# Shaping an antibody interface on a VOC domain

The target comes from a VOC domain-containing protein: MKRLWTIIGVDDVATSFRWYQTLLGLPPSQPAHDDFGQILDGDGTVLLCLHAWGEHDHPSLHSPAHATPGNGLLLFFRIDDFDAALERARTLVPVLDAEPGINPNTGTAEFALSDPDGYRVMISAQ

The starting antibody Fv has these heavy and light chains: VH: EVQLVESGGGLVQPGGSLRLSCAASGYSISSRPIHWVRQAPGKGLEWVGYNYAGEGETNYNEKFKGRFTISSDKSKNTAYLQMNSLRAEDTAVYYCSRLGTGGKLDYWGQGTLVTVSS VL: DIQMTQSPSSLSASVGDRVTITCRASQAIDRLLAWYQQKPGKAPKLLIYSAYYLRTGVPSRFSGSGSGTDFTLTISSLQPEDFATYYCQESEDYPYTFGQGTKVEIK

Modelled complex:
């Protein structure tokens, strides 16, 4: 078995933690630490890890010196409650980066938004 | 709680020098850049430059290059703005602030007044 | 350098009014725009970042919108404590530039 832990640098772990829990329709909870939190699916699968910026063993997480972190990164979530996720997303942002539409290559609905730190997030129906 | 406290402002004659300090608490200056912003009396905000102690990076508004030097001391958790060859138009309140993602300045000190006058 | 133009330069309004302040960038800045409130004798205080995200603790009567070059700060129901000067700030490129400010006076 192989598992992926994607870790992104953020300004405020608690803020991003609530943002992703809301977006993904997950039960409210607190991050395990002030500077680190894991977004878990219902089966315990790690969906995303959030780490505060700072000097530590991971140089790629040291500083928000660049205005748009995550160039070349897309956080793409495929979910089973797409319409509900869309409604939750509209409570998080006043405007989506991309309104819902059908991807002609997959036949599935998708939309996009930006998280509090500017990471591009896409949500797709399964 | 993140706090930034500026000090070292005062009255100085034209051509003089002054060193401002920005003491940080509640976080390490190695984790986020410190930016300097000034405000002349009755005027708007003007970006001076930044220092990032964690990577030793410094950047300046070209307007001040050669006269102002921004530095830091990690062991004191303090950033510095050294101002040389001061002019009357450098009279302002000088603020330090912490950088967040997207270029926002999320915490500010109270400011320290520099007056350049004969 | 990017130029940021705010309008109006000042306004007077009554408690409960809806107030709108605009900011225009001289070139596209995506959503890399923050709004600050400054009261007399005090440091600026971050209200909104990335055009529309409210900083934690900022009252919900404040909102931001816009992308590209045209941005708006709205106060949906002006309160006495909202008497202040408001600044926008771009972060697309150094030097960071601020708008000239909008002074909001309670009538």

The site consists mostly of target loops, including D11, H62–P69, V93–D97 and P116–D117, with W19 joining from a helix. Numbering runs sequentially along each chain. All structures and outcomes here are computed, and none is measured.

## The heavy-chain loops and their neighbours

Heavy-chain G100, in CDR-H3, only grazes target D11 and P64. What does G100N do? The candidate ranks far worse than the start, with no reliable pose. The loop may need glycine's small size or backbone freedom.

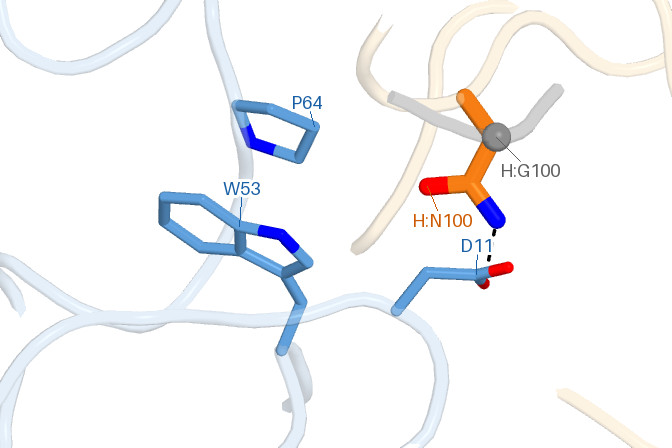
Heavy-chain G100N near target D11, W53 and P64, with the old side chain gray, the new one orange and target residues blue. Each close-up shows one of several predicted models, with close polar atoms joined by dashes; the text goes by what most predictions agree on, which may be fewer bonds.

Heavy-chain E55, in CDR-H2, has no lasting contact, while heavy-chain G102 shares a backbone hydrogen bond with target A67. How do E55Y and G102T fare together? Predicted affinity is higher, and this becomes the running best. Y55 packs against target H62, and T102 keeps the backbone bond while reaching target D117. Either added contact could explain the gain.

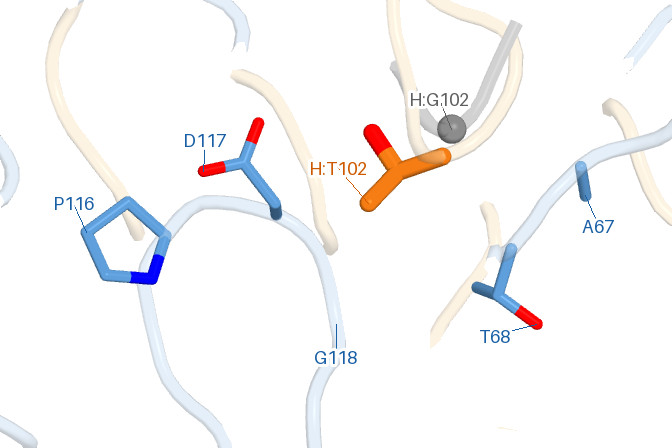
Heavy-chain G102T beside target A67, T68 and D117.

Heavy-chain G100 skims target D11, and light-chain Y96, in CDR-L3, skims target A65. What follows from G100Y with Y96M? The modelled interface deteriorates sharply, leaving no dependable pose. Crowding at position 100 is plausible, but the two replacements cannot be separated.

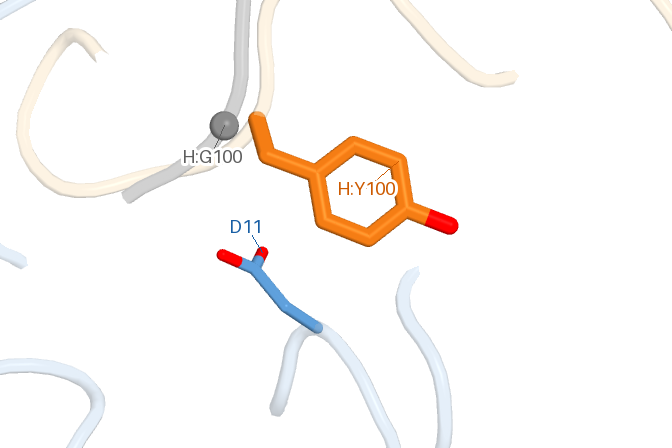
Heavy-chain G100Y near target D11.

What about light-chain Y96W alone, enlarging the ring that brushes target A65? This is a much poorer predicted binder, again without a trustworthy pose. Tryptophan may be too bulky for its present surroundings.

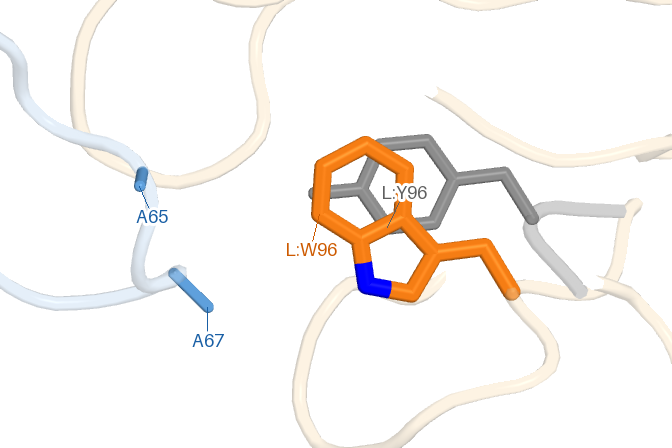
Light-chain Y96W near target A65 and A67.

Heavy-chain L99 rests against target A65, while light-chain E92 has no regular partner. Where do L99G and E92K lead? The modelled interface improves, and both enter the running best. Neither new residue holds a steady target contact, so contacts do not explain the gain. Extra room or a charge better suited to the acidic target might contribute.

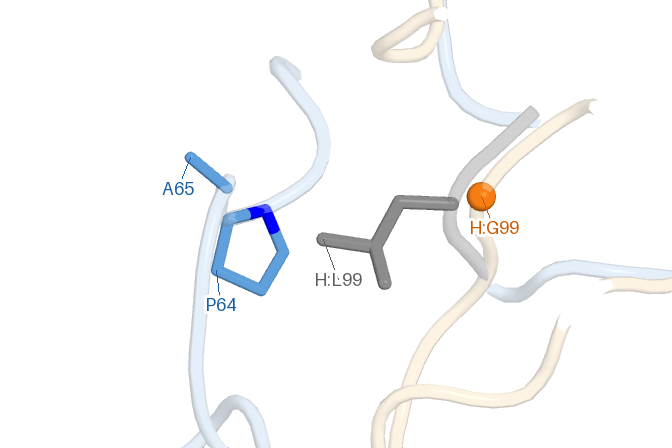
Heavy-chain L99G near target P64 and A65.

Heavy-chain Y55 now lies against target H62 and hydrogen-bonds to the target's P59 backbone. Does reverting it with Y55E matter? Predicted affinity is about the same, and the running best keeps tyrosine. Glutamate packs against H62 and hydrogen-bonds to it, apparently an even trade.

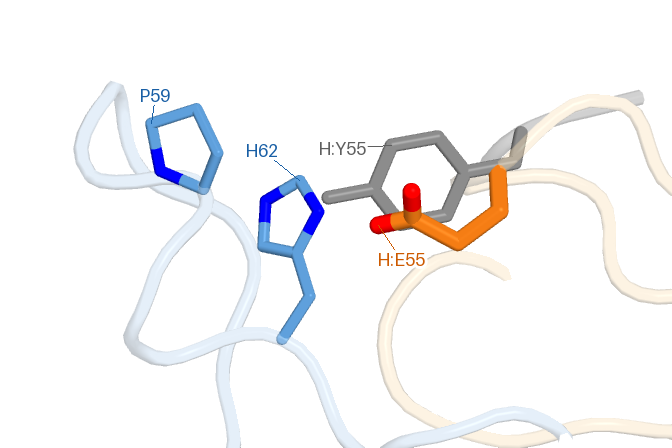
Heavy-chain Y55E beside target P59 and H62.

Heavy-chain T101 hydrogen-bonds to target D11 and D117 and also nestles against W53 and P69. Its neighbour T102 leans on target D117. What comes of T101S with T102F? The candidate ranks worse. Serine keeps the hydrogen bonds but packs less. Phenylalanine reaches target T68 and G118, while light-chain Y49 and Y53 lose packing on target P116 and W19. The new ring may nudge the light chain aside.

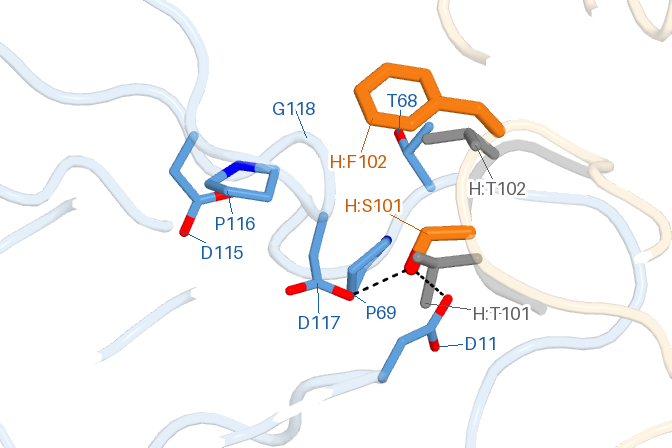
Heavy-chain T101S and T102F among target D11, T68, P69, D117 and G118.

## The light-chain edge and CDR-H3

Light-chain R31, in CDR-L1, forms a salt bridge with target D97, whereas light-chain S91 has no stable contact. How does R31H with S91Y compare? Predicted affinity is far lower, and no convincing pose emerges. Shorter and mostly neutral, histidine is a poor substitute in a salt bridge, though the added tyrosine could also interfere.

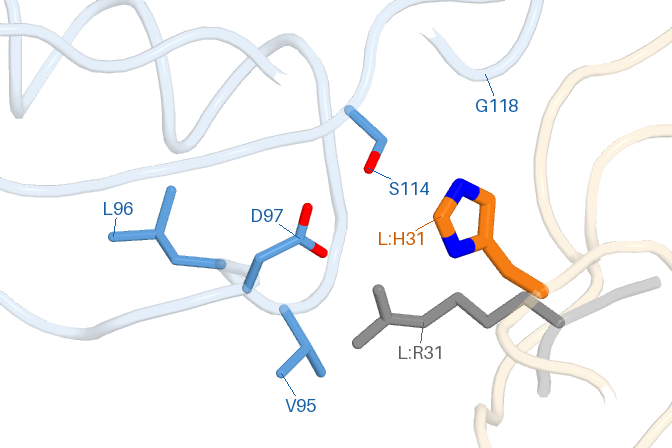
Light-chain R31H near target V95, L96 and D97.

Heavy-chain T101 bonds to target D11 and D117, and light-chain R31 pairs with target D97. What happens with T101I and R31W? The pair is predicted to diminish binding greatly, and the pose becomes uncertain. Isoleucine lacks the hydroxyl and tryptophan lacks the charge, so either could leave an aspartate unpartnered.

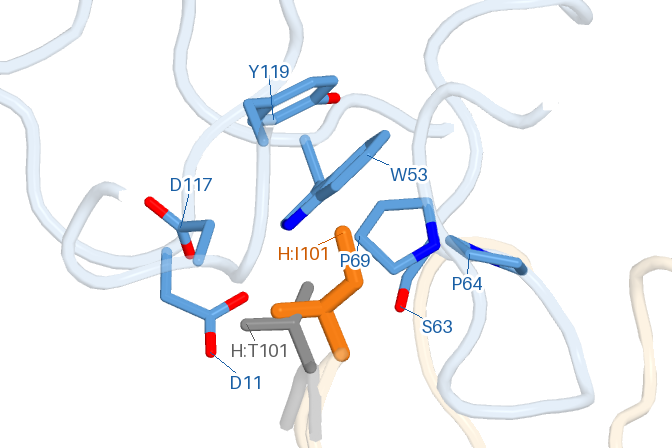
Heavy-chain T101I near target D11, W53, P69 and D117.

Light-chain Y53, in CDR-L2, hydrogen-bonds to target W19 and the S114 backbone, and packs among W19, V93, D115 and P116. What is the effect of Y53W? It ranks far worse. Tryptophan retains the packing but loses both hydrogen bonds, suggesting that this spot needs tyrosine's hydroxyl as well as a ring.

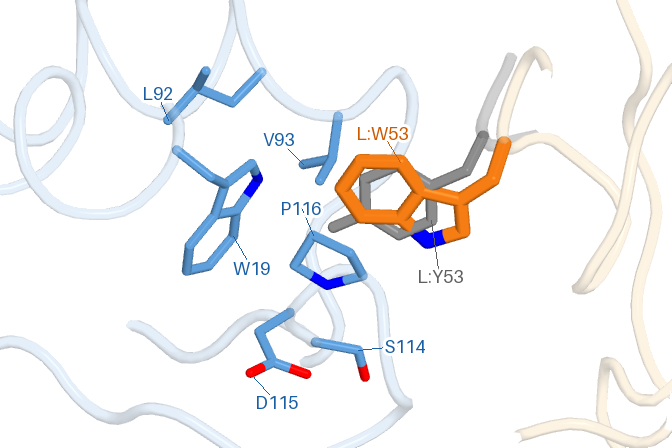
Light-chain Y53W among target W19, V93, S114, D115 and P116.

Light-chain Y52 covers target V93 and P94. Light-chain Y94 hydrogen-bonds to the target's A65 backbone and rests on H66. How do Y52F and Y94D perform? The result is a poorer predicted binder. F52 preserves the packing, while D94 swaps tyrosine's contacts for a hydrogen bond to H66. That makes Y94D the likelier cause, although it is not isolated.

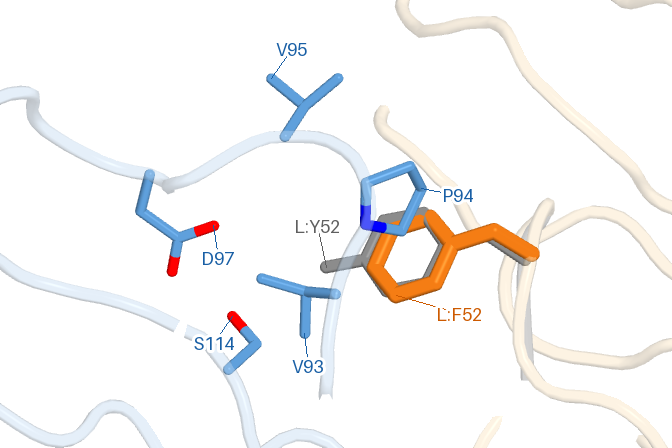
Light-chain Y52F beside target V93, P94 and V95.

With heavy-chain T102 against target D117 and light-chain Y52 against target V93 and P94, what do T102V and Y52D bring? The modelled interface deteriorates greatly. Valine only brushes its surroundings, aspartate loses V93, and light-chain Y53 no longer bonds to target W19. Removing a hydroxyl near an acid and placing a charge on a nonpolar patch could both be costly.

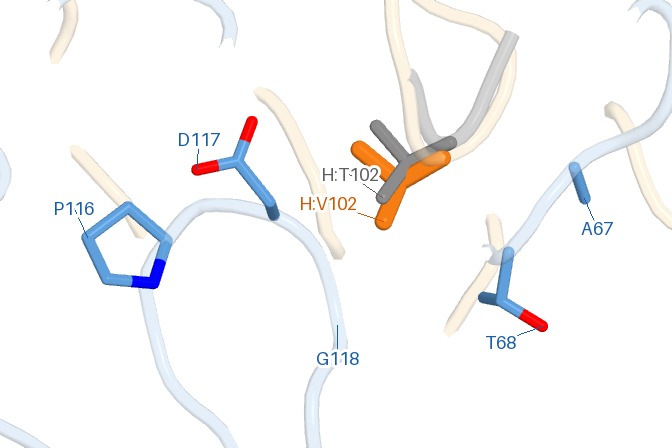
Heavy-chain T102V near target A67, T68 and D117.

## Around target D11 and the H62–A67 loop

Heavy-chain Y55 contacts target P59 and H62, and heavy-chain T101 bridges target D11 and D117. What if Y55E is combined with T101S? The ranking is essentially unchanged, and neither is adopted. Glutamate bonds to H62, and serine holds both aspartates despite losing contact with target W53. The hydroxyl seems to matter more than the methyl, which points to T102F as the earlier pairing's problem.

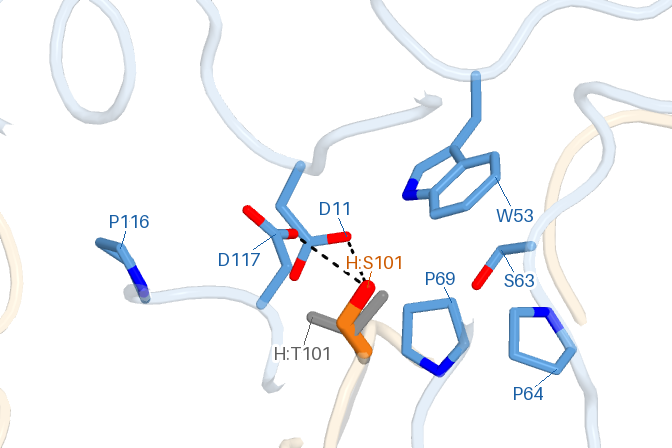
Heavy-chain T101S near target D11, W53, P69 and D117.

Heavy-chain R32, in CDR-H1, grips target D11 through a salt bridge and a backbone hydrogen bond, and lies against W53. Light-chain D93 has no consistent contact. What do R32I and D93I yield? Predicted affinity is much lower, with no credible pose. Losing arginine's hold on D11 is the natural suspect, though D93I may contribute.

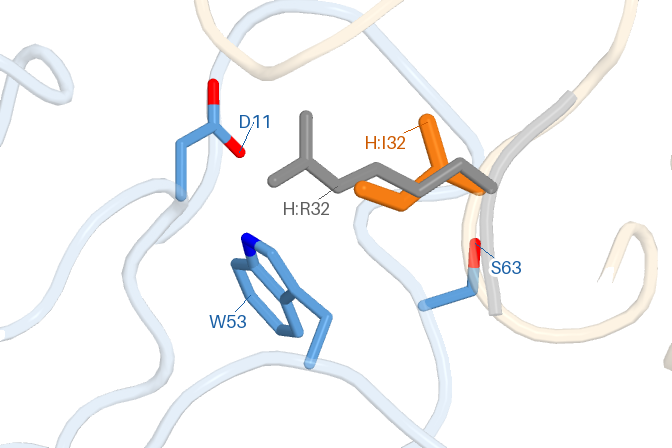
Heavy-chain R32I near target D11, W53 and S63.

Light-chain Y96 still just grazes target A65. How does Y96W fare on the current running best? It is predicted to boost binding and is carried forward. W96 has no steady target contact, so its effect is probably indirect. Only heavy-chain L99G and light-chain E92K distinguish this from the earlier attempt, and removing leucine may have made room for the larger ring.

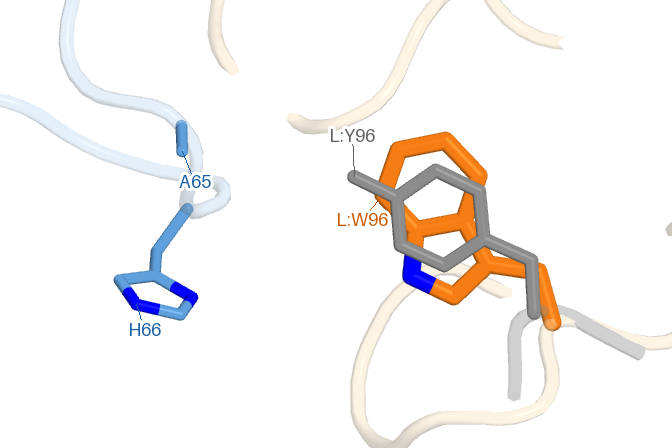
Light-chain Y96W near target A65 and H66.

Heavy-chain G100 lightly touches target D11, and light-chain Y94 bonds to the target's A65 backbone. What results from G100L with Y94F? The candidate ranks worse. Leucine packs against D11 while heavy-chain R32 loses its salt bridge there, suggesting competition for space. Phenylalanine rests on target H66 but cannot make the hydrogen bond, so both may share the cost.

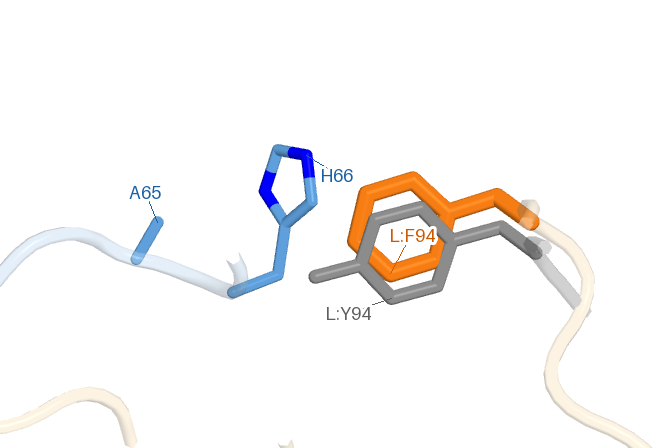
Light-chain Y94F beside target A65 and H66.

## What the target asks of a binder

The overall best carries heavy-chain E55Y, L99G and G102T with light-chain E92K and Y96W. It ranks far better than the start, with a confidently predicted interface.

Its sequences are: VH: EVQLVESGGGLVQPGGSLRLSCAASGYSISSRPIHWVRQAPGKGLEWVGYNYAGYGETNYNEKFKGRFTISSDKSKNTAYLQMNSLRAEDTAVYYCSRGGTTGKLDYWGQGTLVTVSS VL: DIQMTQSPSSLSASVGDRVTITCRASQAIDRLLAWYQQKPGKAPKLLIYSAYYLRTGVPSRFSGSGSGTDFTLTISSLQPEDFATYYCQESKDYPWTFGQGTKVEIK

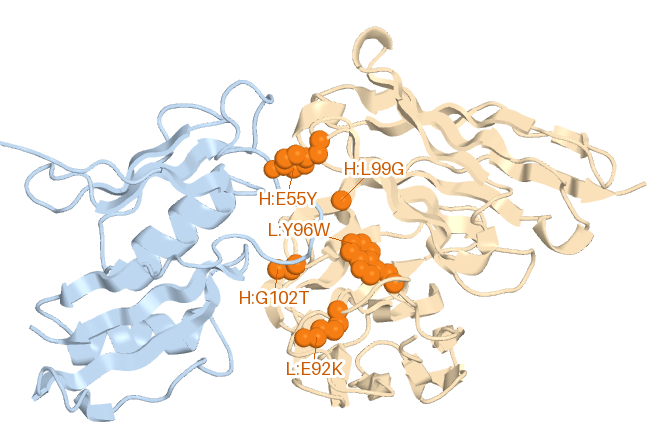
The final complex, with the target pale blue, the binder pale orange and side chains that differ from the start as orange spheres.

The predictions favor positive and hydrogen-bonding partners for the target's aspartates: heavy-chain R32 and K104 at D11, light-chain R31 at D97, and a small hydroxyl-bearing residue at heavy-chain 101 between D11 and D117. Beside it, they favor threonine at 102 and glycine at 100.

They also favor light-chain Y53 bonding to target W19 and S114, an aromatic ring at light-chain 52 over target V93 and P94, and light-chain Y94 reaching the target's A65 backbone. Heavy-chain 55 accepts tyrosine or glutamate, while light-chain W96 is favored only in the design that already has heavy-chain G99 and light-chain K92.

The changes to avoid, by these predictions, are those that crowd CDR-H3, strip the aspartates of their partners, or give up a tyrosine's hydrogen bonds for packing alone.